Mutations in an antibody Fv against a bacterial receiver domain protein

The target is the bacterial Cyclic-phosphate processing Receiver domain-containing protein.

Target sequence: MKVYLDDERPTPDGWVSARWPEDVISLLKSGRVTHISLDHDLGDDKHGTGYDVLKWIEREVATASFDPPEISIHTSNVSARQKMQLAVSSIKRFTGK

Starting Fv, numbered sequentially along each chain: VH: QVQLQESGPGLVKPSETLSLTCTVSGFSISSYSSHWVRQAPGKGLEWLGVIHYNGNTIYNTPFTSRLTISVDTSKNQFSLKLSSVTAADTAVYYCARLSSEDDPHWGQGTLVTVSS VL: EIVLTQSPDFQSVTPKEKVTITCRASQSVKSYLHWYQQKPDQSPKLLIKHASTLVSGIPSRFSGSGSGTDFTLTINSLEAEDAATYYCQQLYEVPTTFGQGTKLEIK

The predicted pose of the binder on its target:
């Protein structure tokens, strides 16, 4: 299963649409997700951003040996992309992926 | 039934290496990260570190120079070595399976005393 | 590192009274805060996960609340068996950390 987190962009063919971080996290807990692609800005930062998904993955990798999916970032927010890329690098370094 | 059991010497001399093994049953350590936590007498819980089943570790900052955690998946065991111990390292040592999502599992703990 | 500060350090209480223990985090842990009970010579026992979720098998007199930086464990009608030390733990980031503990005794 490939999951695409965005509030506006059309979901690519063959991907499952997700609106909020908790939707992605619920799917990740199923163990069937192989790829995620994350936007950051979802229209209400108090509800959540794509970064929240990466923080969840970091915690679960470190504490529970969660097997993370392939992670892509498709946000146009430059500063958010930088912090999200650091989180992806941290996940990869700890898991050896 | 998930069980974790600490084993090792209960007495260690100052400046030597404290060495403990956690034997796990009821689950495979190749599916979970493995944690060590300690508690000095009359004091609170102190997280020491975690090992991923691939061998990668994260240590609590005060212990990075003295702590080694290792895993032996074929024996379903993981271990702790703490070098250059002092009386301040006297504690009950727990092995644990901790998670932000699942319920934790703790060993019963083993007291290690650092004394001459 | 995220520091957790509990209050009070110690409390002596009468059975059937309501007890409140607080935990303050040095930065937001959102809802990734757990509460443990530890009795003498025992390993810690999880009571509350994710700030407010009661663990299966734990008496309903225990409850948790809060998010972000301020959290509360409540025992609504204290029983004698609740005499123990209580710890909060954050699992928002590694290194995971514990509060210093709150020792609860029965008068």
């Amino acid at each position: 299963m490939k999951v695409y987190l965005d509030d506006e962009r059309p979901t690519p063919d063959g991907w499952v649409s997700a609106r909020w971080p908790e939707d992605v996290i619920s799917l990740l807990k199923s163990g069937r997700v192989t790829h995620i692609s994350l936007d950051h800005d979802l229209g209400d930062d108090k509800h959540g951003t794509g970064y929240d998904v990466l923080k969840w993955i970091e915690r679960e990798v470190a504490t529970a040996s969660f097997d993370p999916p392939e992670i892509s970032i498709h946000t146009s927010n430059v500063s958010a992309r930088q912090k999200m890329q650091l989180a992806v690098s941290s996940i990869k370094r700890f898991t050896g992926k | 039934q998930v069980q974790l059991q600490e084993s090792g010497p209960g007495l260690v001399k100052p400046s030597e290496t404290l060495s403990l093994t956690c034997t796990v049953s009821g689950f495979s350590i190749s599916s979970y990260s493995s944690h060590w936590v300690r508690q000095a007498p009359g004091k609170g819980l102190e997280w020491l570190g975690v090992i991923h089943y691939n061998g990668n570790t994260i240590y609590n900052t005060p212990f990075t120079s003295r702590l080694t955690i290792s895993v032996d998946t074929s024996k379903n065991q993981f271990s702790l070595k703490l070098s250059s111990v002092t009386a301040a390292d006297t504690a009950v040592y727990y092995c644990a399976r901790l998670s932000s999502e699942d319920d934790p599992h703790w060993g019963q703990g083993t007291l290690v005393t650092v004394s001459s | 590192e995220i520091v957790l500060t509990q209050s009070p350090d110690f409390q002596s209480v009468t059975p059937k009274e309501k007890v409140t223990i607080t935990c303050r985090a040095s930065q937001s842990v959102k809802s990734y805060l757990h509460w443990y009970q530890q009795k003498p010579d025992q390993s810690p026992k999880l009571l509350i996960k994710h700030a407010s979720t009661l663990v299966s098998g734990i008496p309903s007199r225990f409850s948790g609340s809060g998010s972000g930086t301020d959290f509360t464990l409540t025992i609504n009608s204290l029983e004698a068996e609740d005499a123990a030390t209580y710890y909060c733990q954050q699992l928002y980031e590694v290194p995971t950390t514990f509060g210093q503990g709150t020792k609860l005794e029965i008068k």

All structures and binding outcomes described here are computed predictions, and none has been measured.

The first mutant is heavy-chain Asn54Ser, in CDR-H2. In the starting design, which serves as the first reference, Asn54 hydrogen-bonds to the backbone of target Thr95. The mutation is disfavored by the calculation and is dropped. No reliable bound structure emerges, so the cause is uncertain, but in this version of the loop the shorter serine may reach the target backbone less easily.

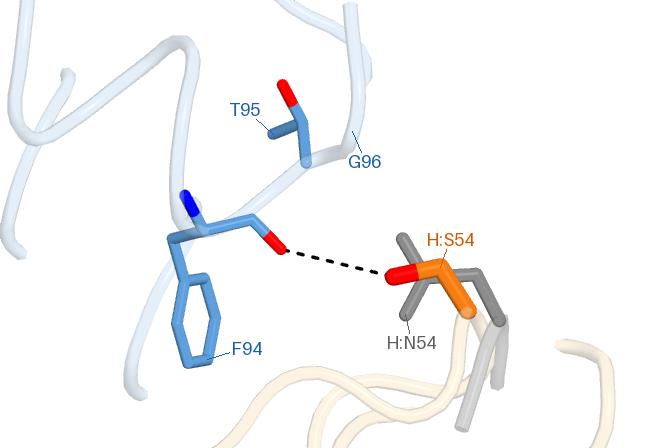
Heavy-chain Asn54Ser near target Phe94, Thr95 and Gly96, with the old side chain gray, the new one orange and target residues blue. Dashes in these pictures mark polar contacts in a single prediction; the text goes by what most predictions agree on, which may be fewer bonds.

Heavy-chain Asn56Met/Leu98Phe alters two loops. Asn56, in CDR-H2, hydrogen-bonds to the backbone of target Arg93 and Phe94 and rests against Phe94, while Leu98, in CDR-H3, only grazes target Thr63 and Ala64. The result is a predicted loss, and the reference stands. The mutant cannot be placed on the target with confidence. Methionine lacks the amide that makes those hydrogen bonds, although the bulkier phenylalanine could also be responsible.

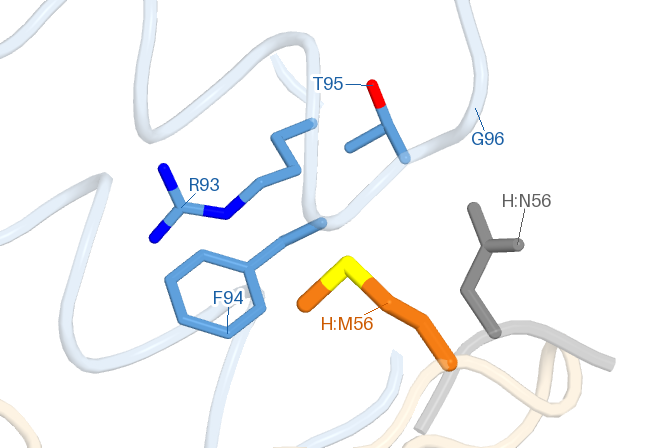
Heavy-chain Asn56Met beside target Arg93, Phe94, Thr95 and Gly96.

The next mutant combines heavy-chain Ser100Ala with light-chain Tyr92Asn. The CDR-H3 serine hydrogen-bonds to target Glu60, and the CDR-L3 tyrosine lies against target Lys55 and Arg59. The calculation disfavors the pair, and neither mutation is kept. The bound geometry is uncertain, but each removes something plausibly useful: alanine has no hydroxyl for the glutamate, and asparagine offers little surface to the long lysine and arginine side chains.

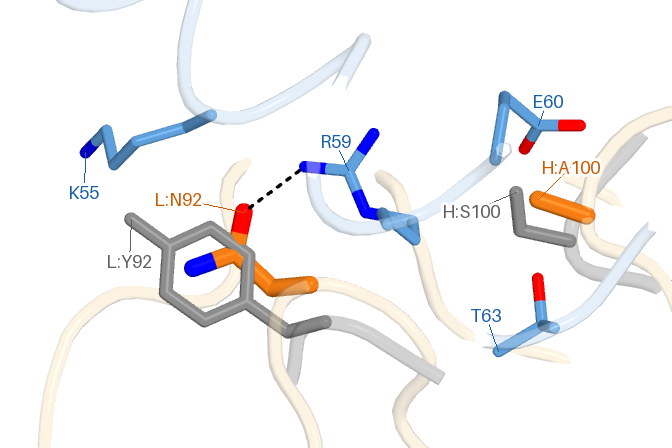
Light-chain Tyr92Asn and heavy-chain Ser100Ala with target Lys55, Arg59, Glu60 and Thr63.

Heavy-chain Tyr53Ser replaces a CDR-H2 ring that leans on Ser65, a loop residue of the target. This mutant is favored by the calculation and becomes the reference. Ser53 hydrogen-bonds to target Ser65 through both its backbone and its side chain. Nearby, heavy-chain Ser33 gains packing against target Thr63 and Ala64, and heavy-chain His35 against Thr63. Removing the rigid ring probably lets the heavy-chain loops settle closer to this stretch of the target.

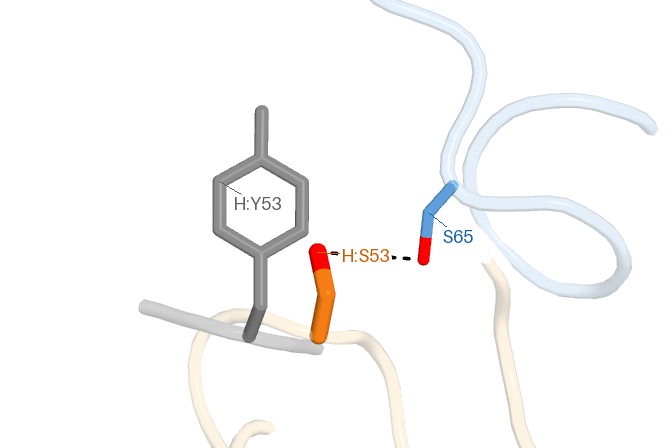
Heavy-chain Tyr53Ser next to target Ser65.

In heavy-chain Ser31Leu/Asn54Tyr, the CDR-H1 serine being replaced has only slight contact with target Ala64 and Ser65, while Asn54 now hydrogen-bonds to the backbone of target Phe94. A large predicted loss follows, and the mutant is set aside. There is no dependable model of its complex. A tyrosine ring may be too large so near the target backbone, but its effect cannot be separated from that of the leucine.

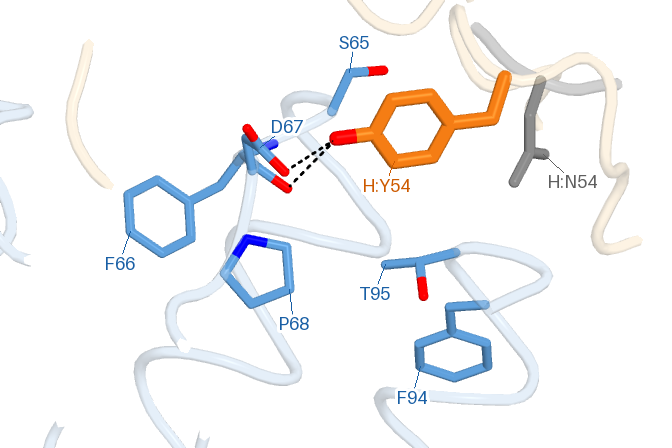
Heavy-chain Asn54Tyr among target Ser65, Phe66, Asp67, Pro68, Phe94 and Thr95.

Heavy-chain Tyr32Arg/Ser53Arg introduces two positive charges. Tyr32, in CDR-H1, brushes target Ala64 and Ser65, and Ser53 makes its hydrogen bonds to Ser65. The prediction is essentially unchanged, so the reference is retained. Arg32 stays as peripheral as the tyrosine. Arg53 keeps the backbone hydrogen bond and trades the side-chain bond for packing against target Ser65, which suggests that this position can accommodate a long side chain if it is flexible.

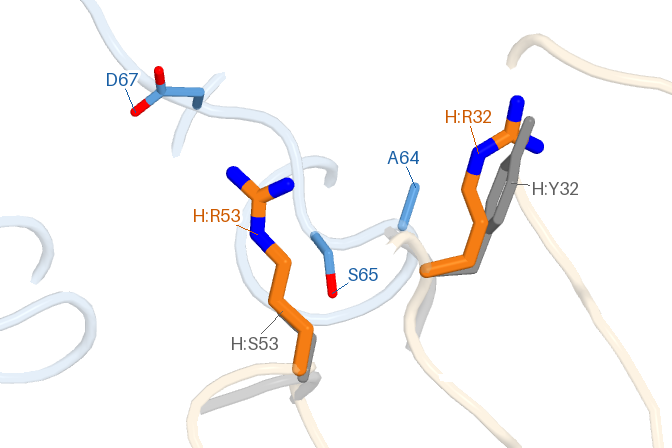
Heavy-chain Tyr32Arg/Ser53Arg with target Ala64, Ser65 and Asp67.

Heavy-chain Ser33Ala/Leu98Ile makes two chemically modest changes. Ser33, in CDR-H1, hydrogen-bonds to the backbone of target Ala62, Ala64 and Ser65 and to the Ser65 side chain, and sits against Thr63 and Ala64. Leu98 scarcely reaches target Thr63. The calculation strongly disfavors this mutant, which is dropped without yielding a trustworthy complex. Loss of the serine hydroxyl is the likelier cause, since backbone groups covered by an interface need polar partners, though the isoleucine may also disturb CDR-H3.

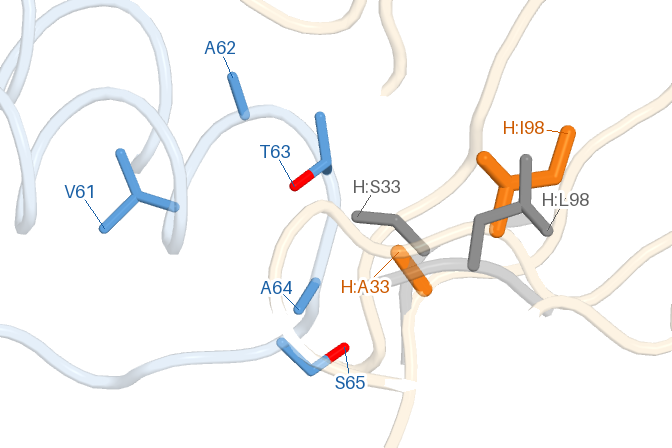
Heavy-chain Ser33Ala/Leu98Ile along target residues Val61 to Ser65.

Light-chain Leu91Ser/Tyr92Phe changes adjacent CDR-L3 residues. Both hydrogen-bond through their backbones to target Arg59, and Tyr92 also lies against target Lys55. The predicted loss is large, and the reference stays. No bound arrangement is well defined. Backbone hydrogen bonds could in principle survive both mutations, so the leucine's bulk or the tyrosine's hydroxyl may help to hold the loop in position.

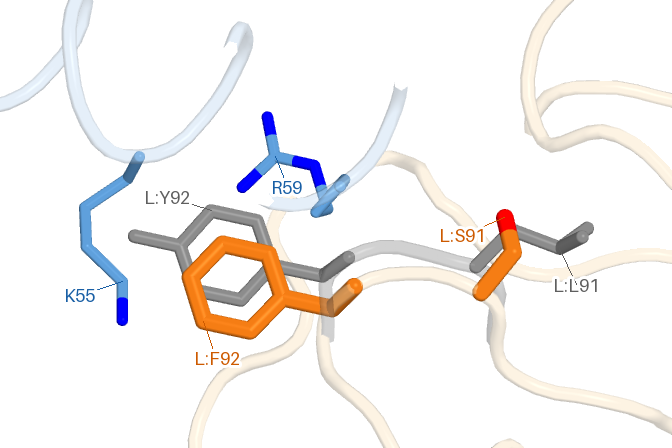
Light-chain Leu91Ser/Tyr92Phe facing target Lys55 and Arg59.

Heavy-chain Ser99Asp is paired with light-chain Tyr32Phe. The CDR-H3 serine hydrogen-bonds to target Glu60, while the CDR-L1 tyrosine contacts target Trp56 and Arg59 and hydrogen-bonds to the arginine. The combination is strongly disfavored and is not carried forward. With no reliable structure to inspect, chemistry offers two explanations: aspartate brings a negative charge toward the glutamate, and phenylalanine gives up the hydrogen bond to the arginine.

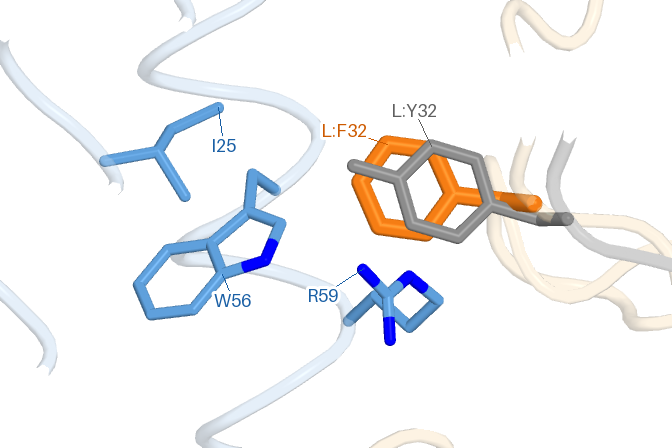
Light-chain Tyr32Phe near target Ile25, Trp56 and Arg59.

Heavy-chain Asn54Ser/Thr57Ala lies wholly within CDR-H2. Asn54 hydrogen-bonds to the backbone of target Phe94, a residue that Thr57 only skims. The outcome is a predicted gain, and both mutations join Ser53 in the new reference. Ser54 bonds to the backbone of target Thr95, and Ala57 remains marginal. CDR-H1 also adjusts: heavy-chain Tyr32 gains a backbone hydrogen bond to target Ser65, while heavy-chain Ser33 bonds to the target backbone at Val61 in place of Ala62 and Ser65, and shifts its packing from Ala64 to Ala62. Because Asn54Ser alone is disfavored in the starting design, its effect seems to depend on Ser53 or Ala57, unless the alanine itself supplies the gain.

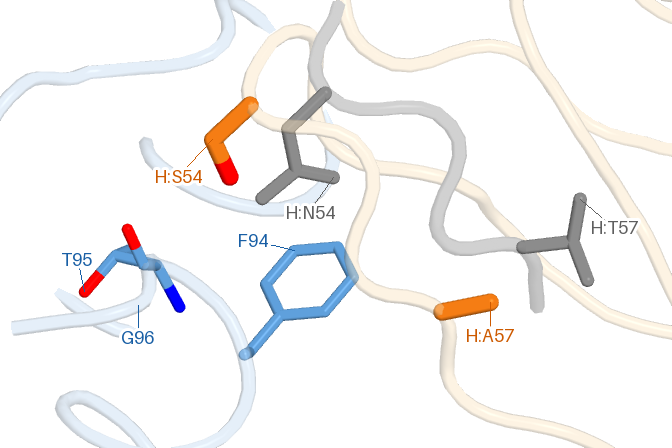
Heavy-chain Asn54Ser/Thr57Ala beside target Phe94, Thr95 and Gly96.

The next mutant joins heavy-chain Ser54Thr to light-chain Leu91Tyr. Ser54 holds the backbone of target Thr95, and Leu91 lightly contacts target Arg59 and Thr63. The calculation returns a large loss, leaving the reference in place. Thr54 preserves the hydrogen bond, and Tyr91 just reaches target Arg59, so the contacts do not explain the size of the effect. One possibility is that the tyrosine crowds neighboring antibody loops.

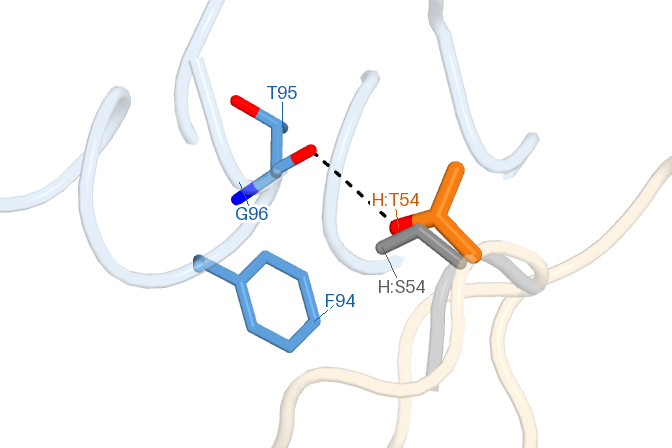
Heavy-chain Ser54Thr with target Phe94, Thr95 and Gly96.

Heavy-chain Val50Leu and light-chain Lys30His act on separate parts of the site. The CDR-H2 valine presses against target Phe94, and the CDR-L1 lysine forms a salt bridge with target Asp52. Together they are strongly disfavored, and both are dropped. The complex is too uncertain to interpret. Leucine may fit poorly against the phenylalanine ring, and histidine, shorter than lysine and mostly neutral, is unlikely to maintain the salt bridge.

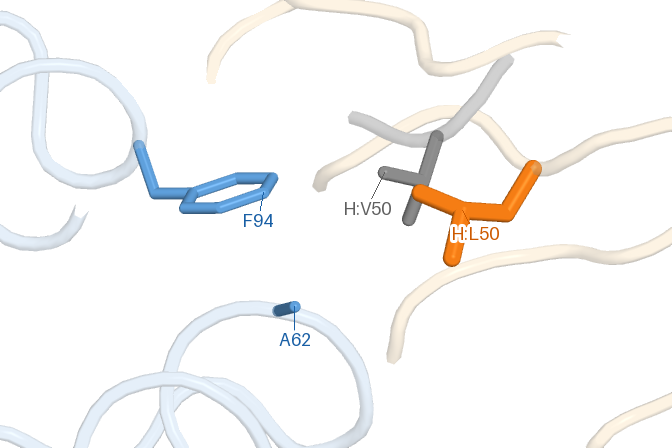
Heavy-chain Val50Leu near target Ala62 and Phe94.

Heavy-chain Ser31Asn/Ser54Phe replaces one serine at the fringe of target Ala64 and Ser65 and another that bonds to the backbone of target Thr95. This brings a large predicted loss, with no credible bound structure, and the reference is kept. The result echoes Ser31Leu/Asn54Tyr and suggests that position 54 has no room for an aromatic ring. Both mutants also replace Ser31, however, so that serine could matter more than its contacts imply.

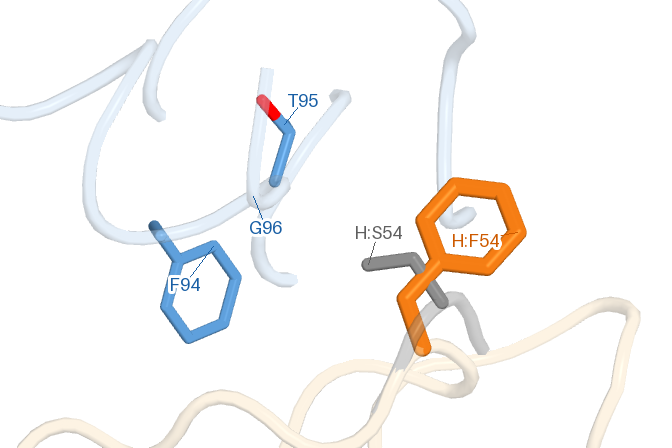
Heavy-chain Ser54Phe next to target Phe94, Thr95 and Gly96.

Light-chain Lys30Glu reverses the charge of the residue that pairs with target Asp52. The calculation disfavors it, and the lysine stays. In the model, Glu30 sits close to the aspartate, so an attractive pair becomes two neighboring negative charges. As the only mutation present, it gives direct support to the idea that this part of the target prefers a positive partner.

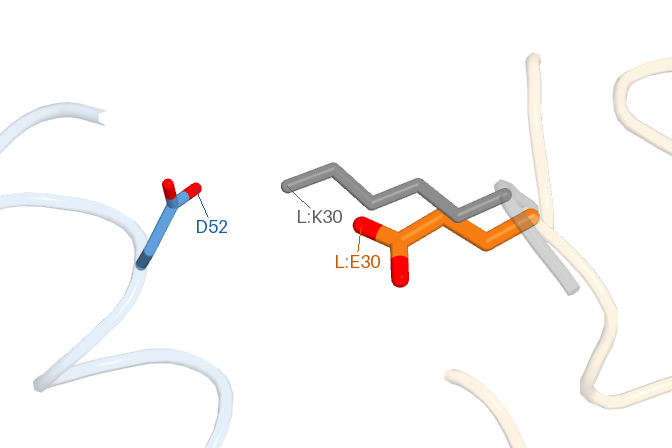
Light-chain Lys30Glu opposite target Asp52.

Heavy-chain Ser53Ile/Pro104Ser changes the CDR-H2 serine that hydrogen-bonds to target Ser65, along with a CDR-H3 proline that has no consistent target contact. The predicted gain is large, and this mutant becomes the reference. Ile53 retains the backbone hydrogen bond and packs against Ser65, while Ser104 still makes no steady contact. Heavy-chain Ser33 regains its bond to the target Ser65 backbone, and heavy-chain Ser54 bonds to the backbone of target Phe94 and rests on Thr95. Heavy-chain Glu101 is also no longer close to the like charge of target Glu60. Isoleucine may fill the space better than serine or tyrosine, and removing proline may let CDR-H3 relax, but neither mutation is tested alone.

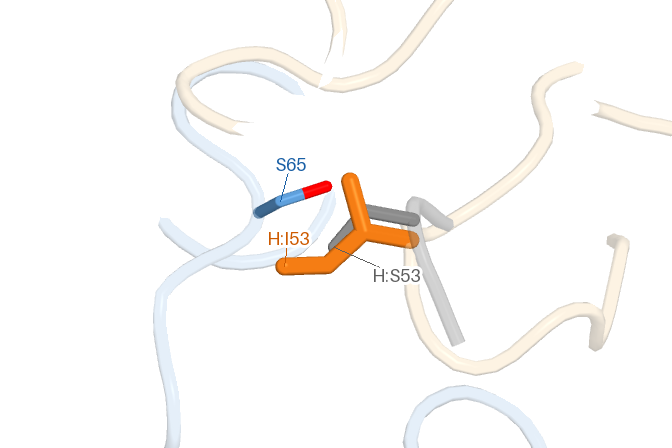
Heavy-chain Ser53Ile beside target Ser65.

Heavy-chain Tyr32Asp alters a residue whose backbone hydrogen-bonds to target Ser65. It is strongly disfavored by the calculation and is not kept. The binding mode is unresolved, and a backbone contact alone does not explain such sensitivity. Since arginine is tolerated here in an earlier double mutant, the ring itself may be dispensable, and the trouble more likely lies in aspartate's negative charge or short length.

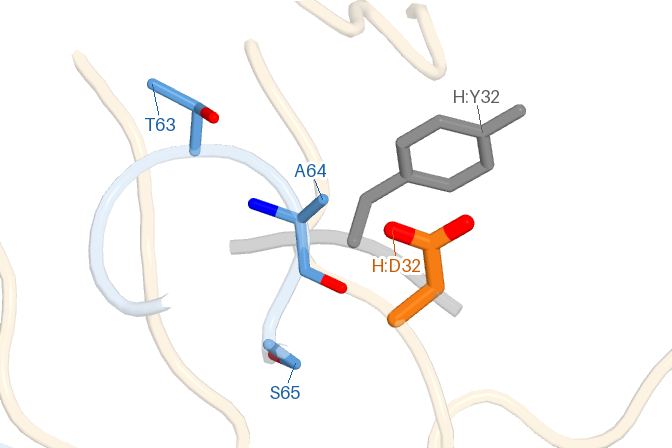
Heavy-chain Tyr32Asp with target Thr63, Ala64 and Ser65.

Heavy-chain Ser54Val replaces the serine that bonds to the backbone of target Phe94 and lies against Thr95. The calculation shows no clear preference, so serine remains. Val54 keeps the packing without the hydrogen bond, while heavy-chain Asn56 gains a bond to the backbone of target Arg93, which may compensate. Small size appears to matter more here than a hydroxyl.

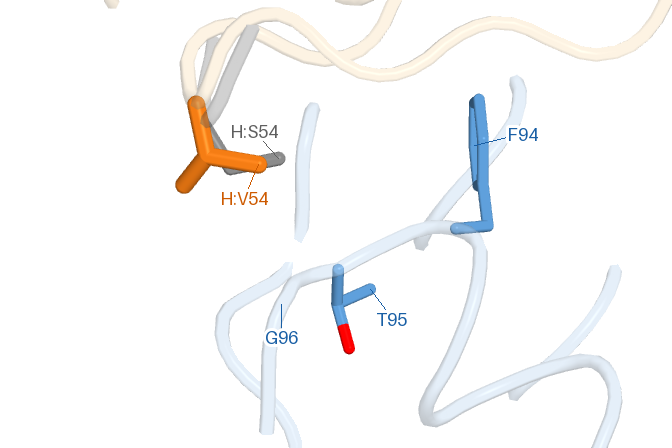
Heavy-chain Ser54Val near target Phe94, Thr95 and Gly96.

The best design of the series carries heavy-chain Tyr53Ile/Asn54Ser/Thr57Ala/Pro104Ser and an unchanged light chain. It shows a large predicted gain over the start, and its interface is modelled with confidence.

Final Fv: VH: QVQLQESGPGLVKPSETLSLTCTVSGFSISSYSSHWVRQAPGKGLEWLGVIHISGNAIYNTPFTSRLTISVDTSKNQFSLKLSSVTAADTAVYYCARLSSEDDSHWGQGTLVTVSS VL: EIVLTQSPDFQSVTPKEKVTITCRASQSVKSYLHWYQQKPDQSPKLLIKHASTLVSGIPSRFSGSGSGTDFTLTINSLEAEDAATYYCQQLYEVPTTFGQGTKLEIK

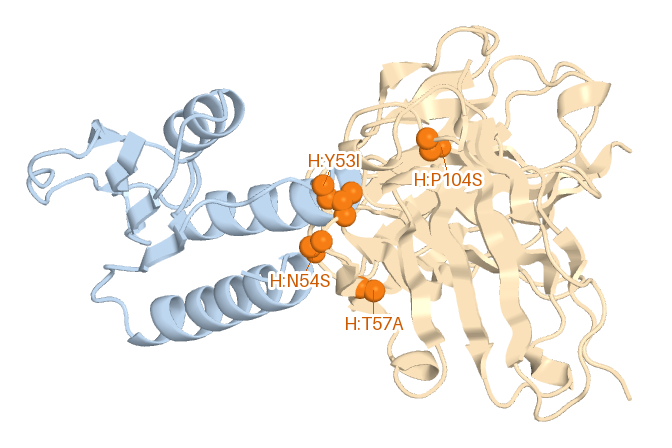
The final complex, with the target pale blue, the binder pale orange and side chains that differ from the start as orange spheres.

The predictions favor a heavy chain that meets the target backbone from Val61 to Phe66 with polar groups, supplied by Ser33, His35 and His52. They favor isoleucine at heavy-chain position 53, against target Ser65, at least in company with heavy-chain Ser104. Target Phe94 is surrounded by heavy-chain Val50, His52, Asn56 and Ile58, and with Ala57 present, a small serine or valine at position 54 suits target Thr95.

On the light-chain side, the predictions favor complementary charges and tyrosines along the helical part of the target. Lys30 pairs with target Asp52 and Glu93 with target Lys55, Tyr32 and Tyr92 engage target Arg59, and Leu91 rests against target Thr63.

The clearest things to avoid are glutamate at light-chain position 30 and aspartate at heavy-chain position 32. With less certainty, because the evidence comes from double mutants, the predictions also argue against aromatic rings at heavy-chain position 54, an added acid near target Glu60, replacing light-chain Leu91, and removing the hydrogen-bonding groups of heavy-chain Ser33, heavy-chain Asn56 or light-chain Tyr32.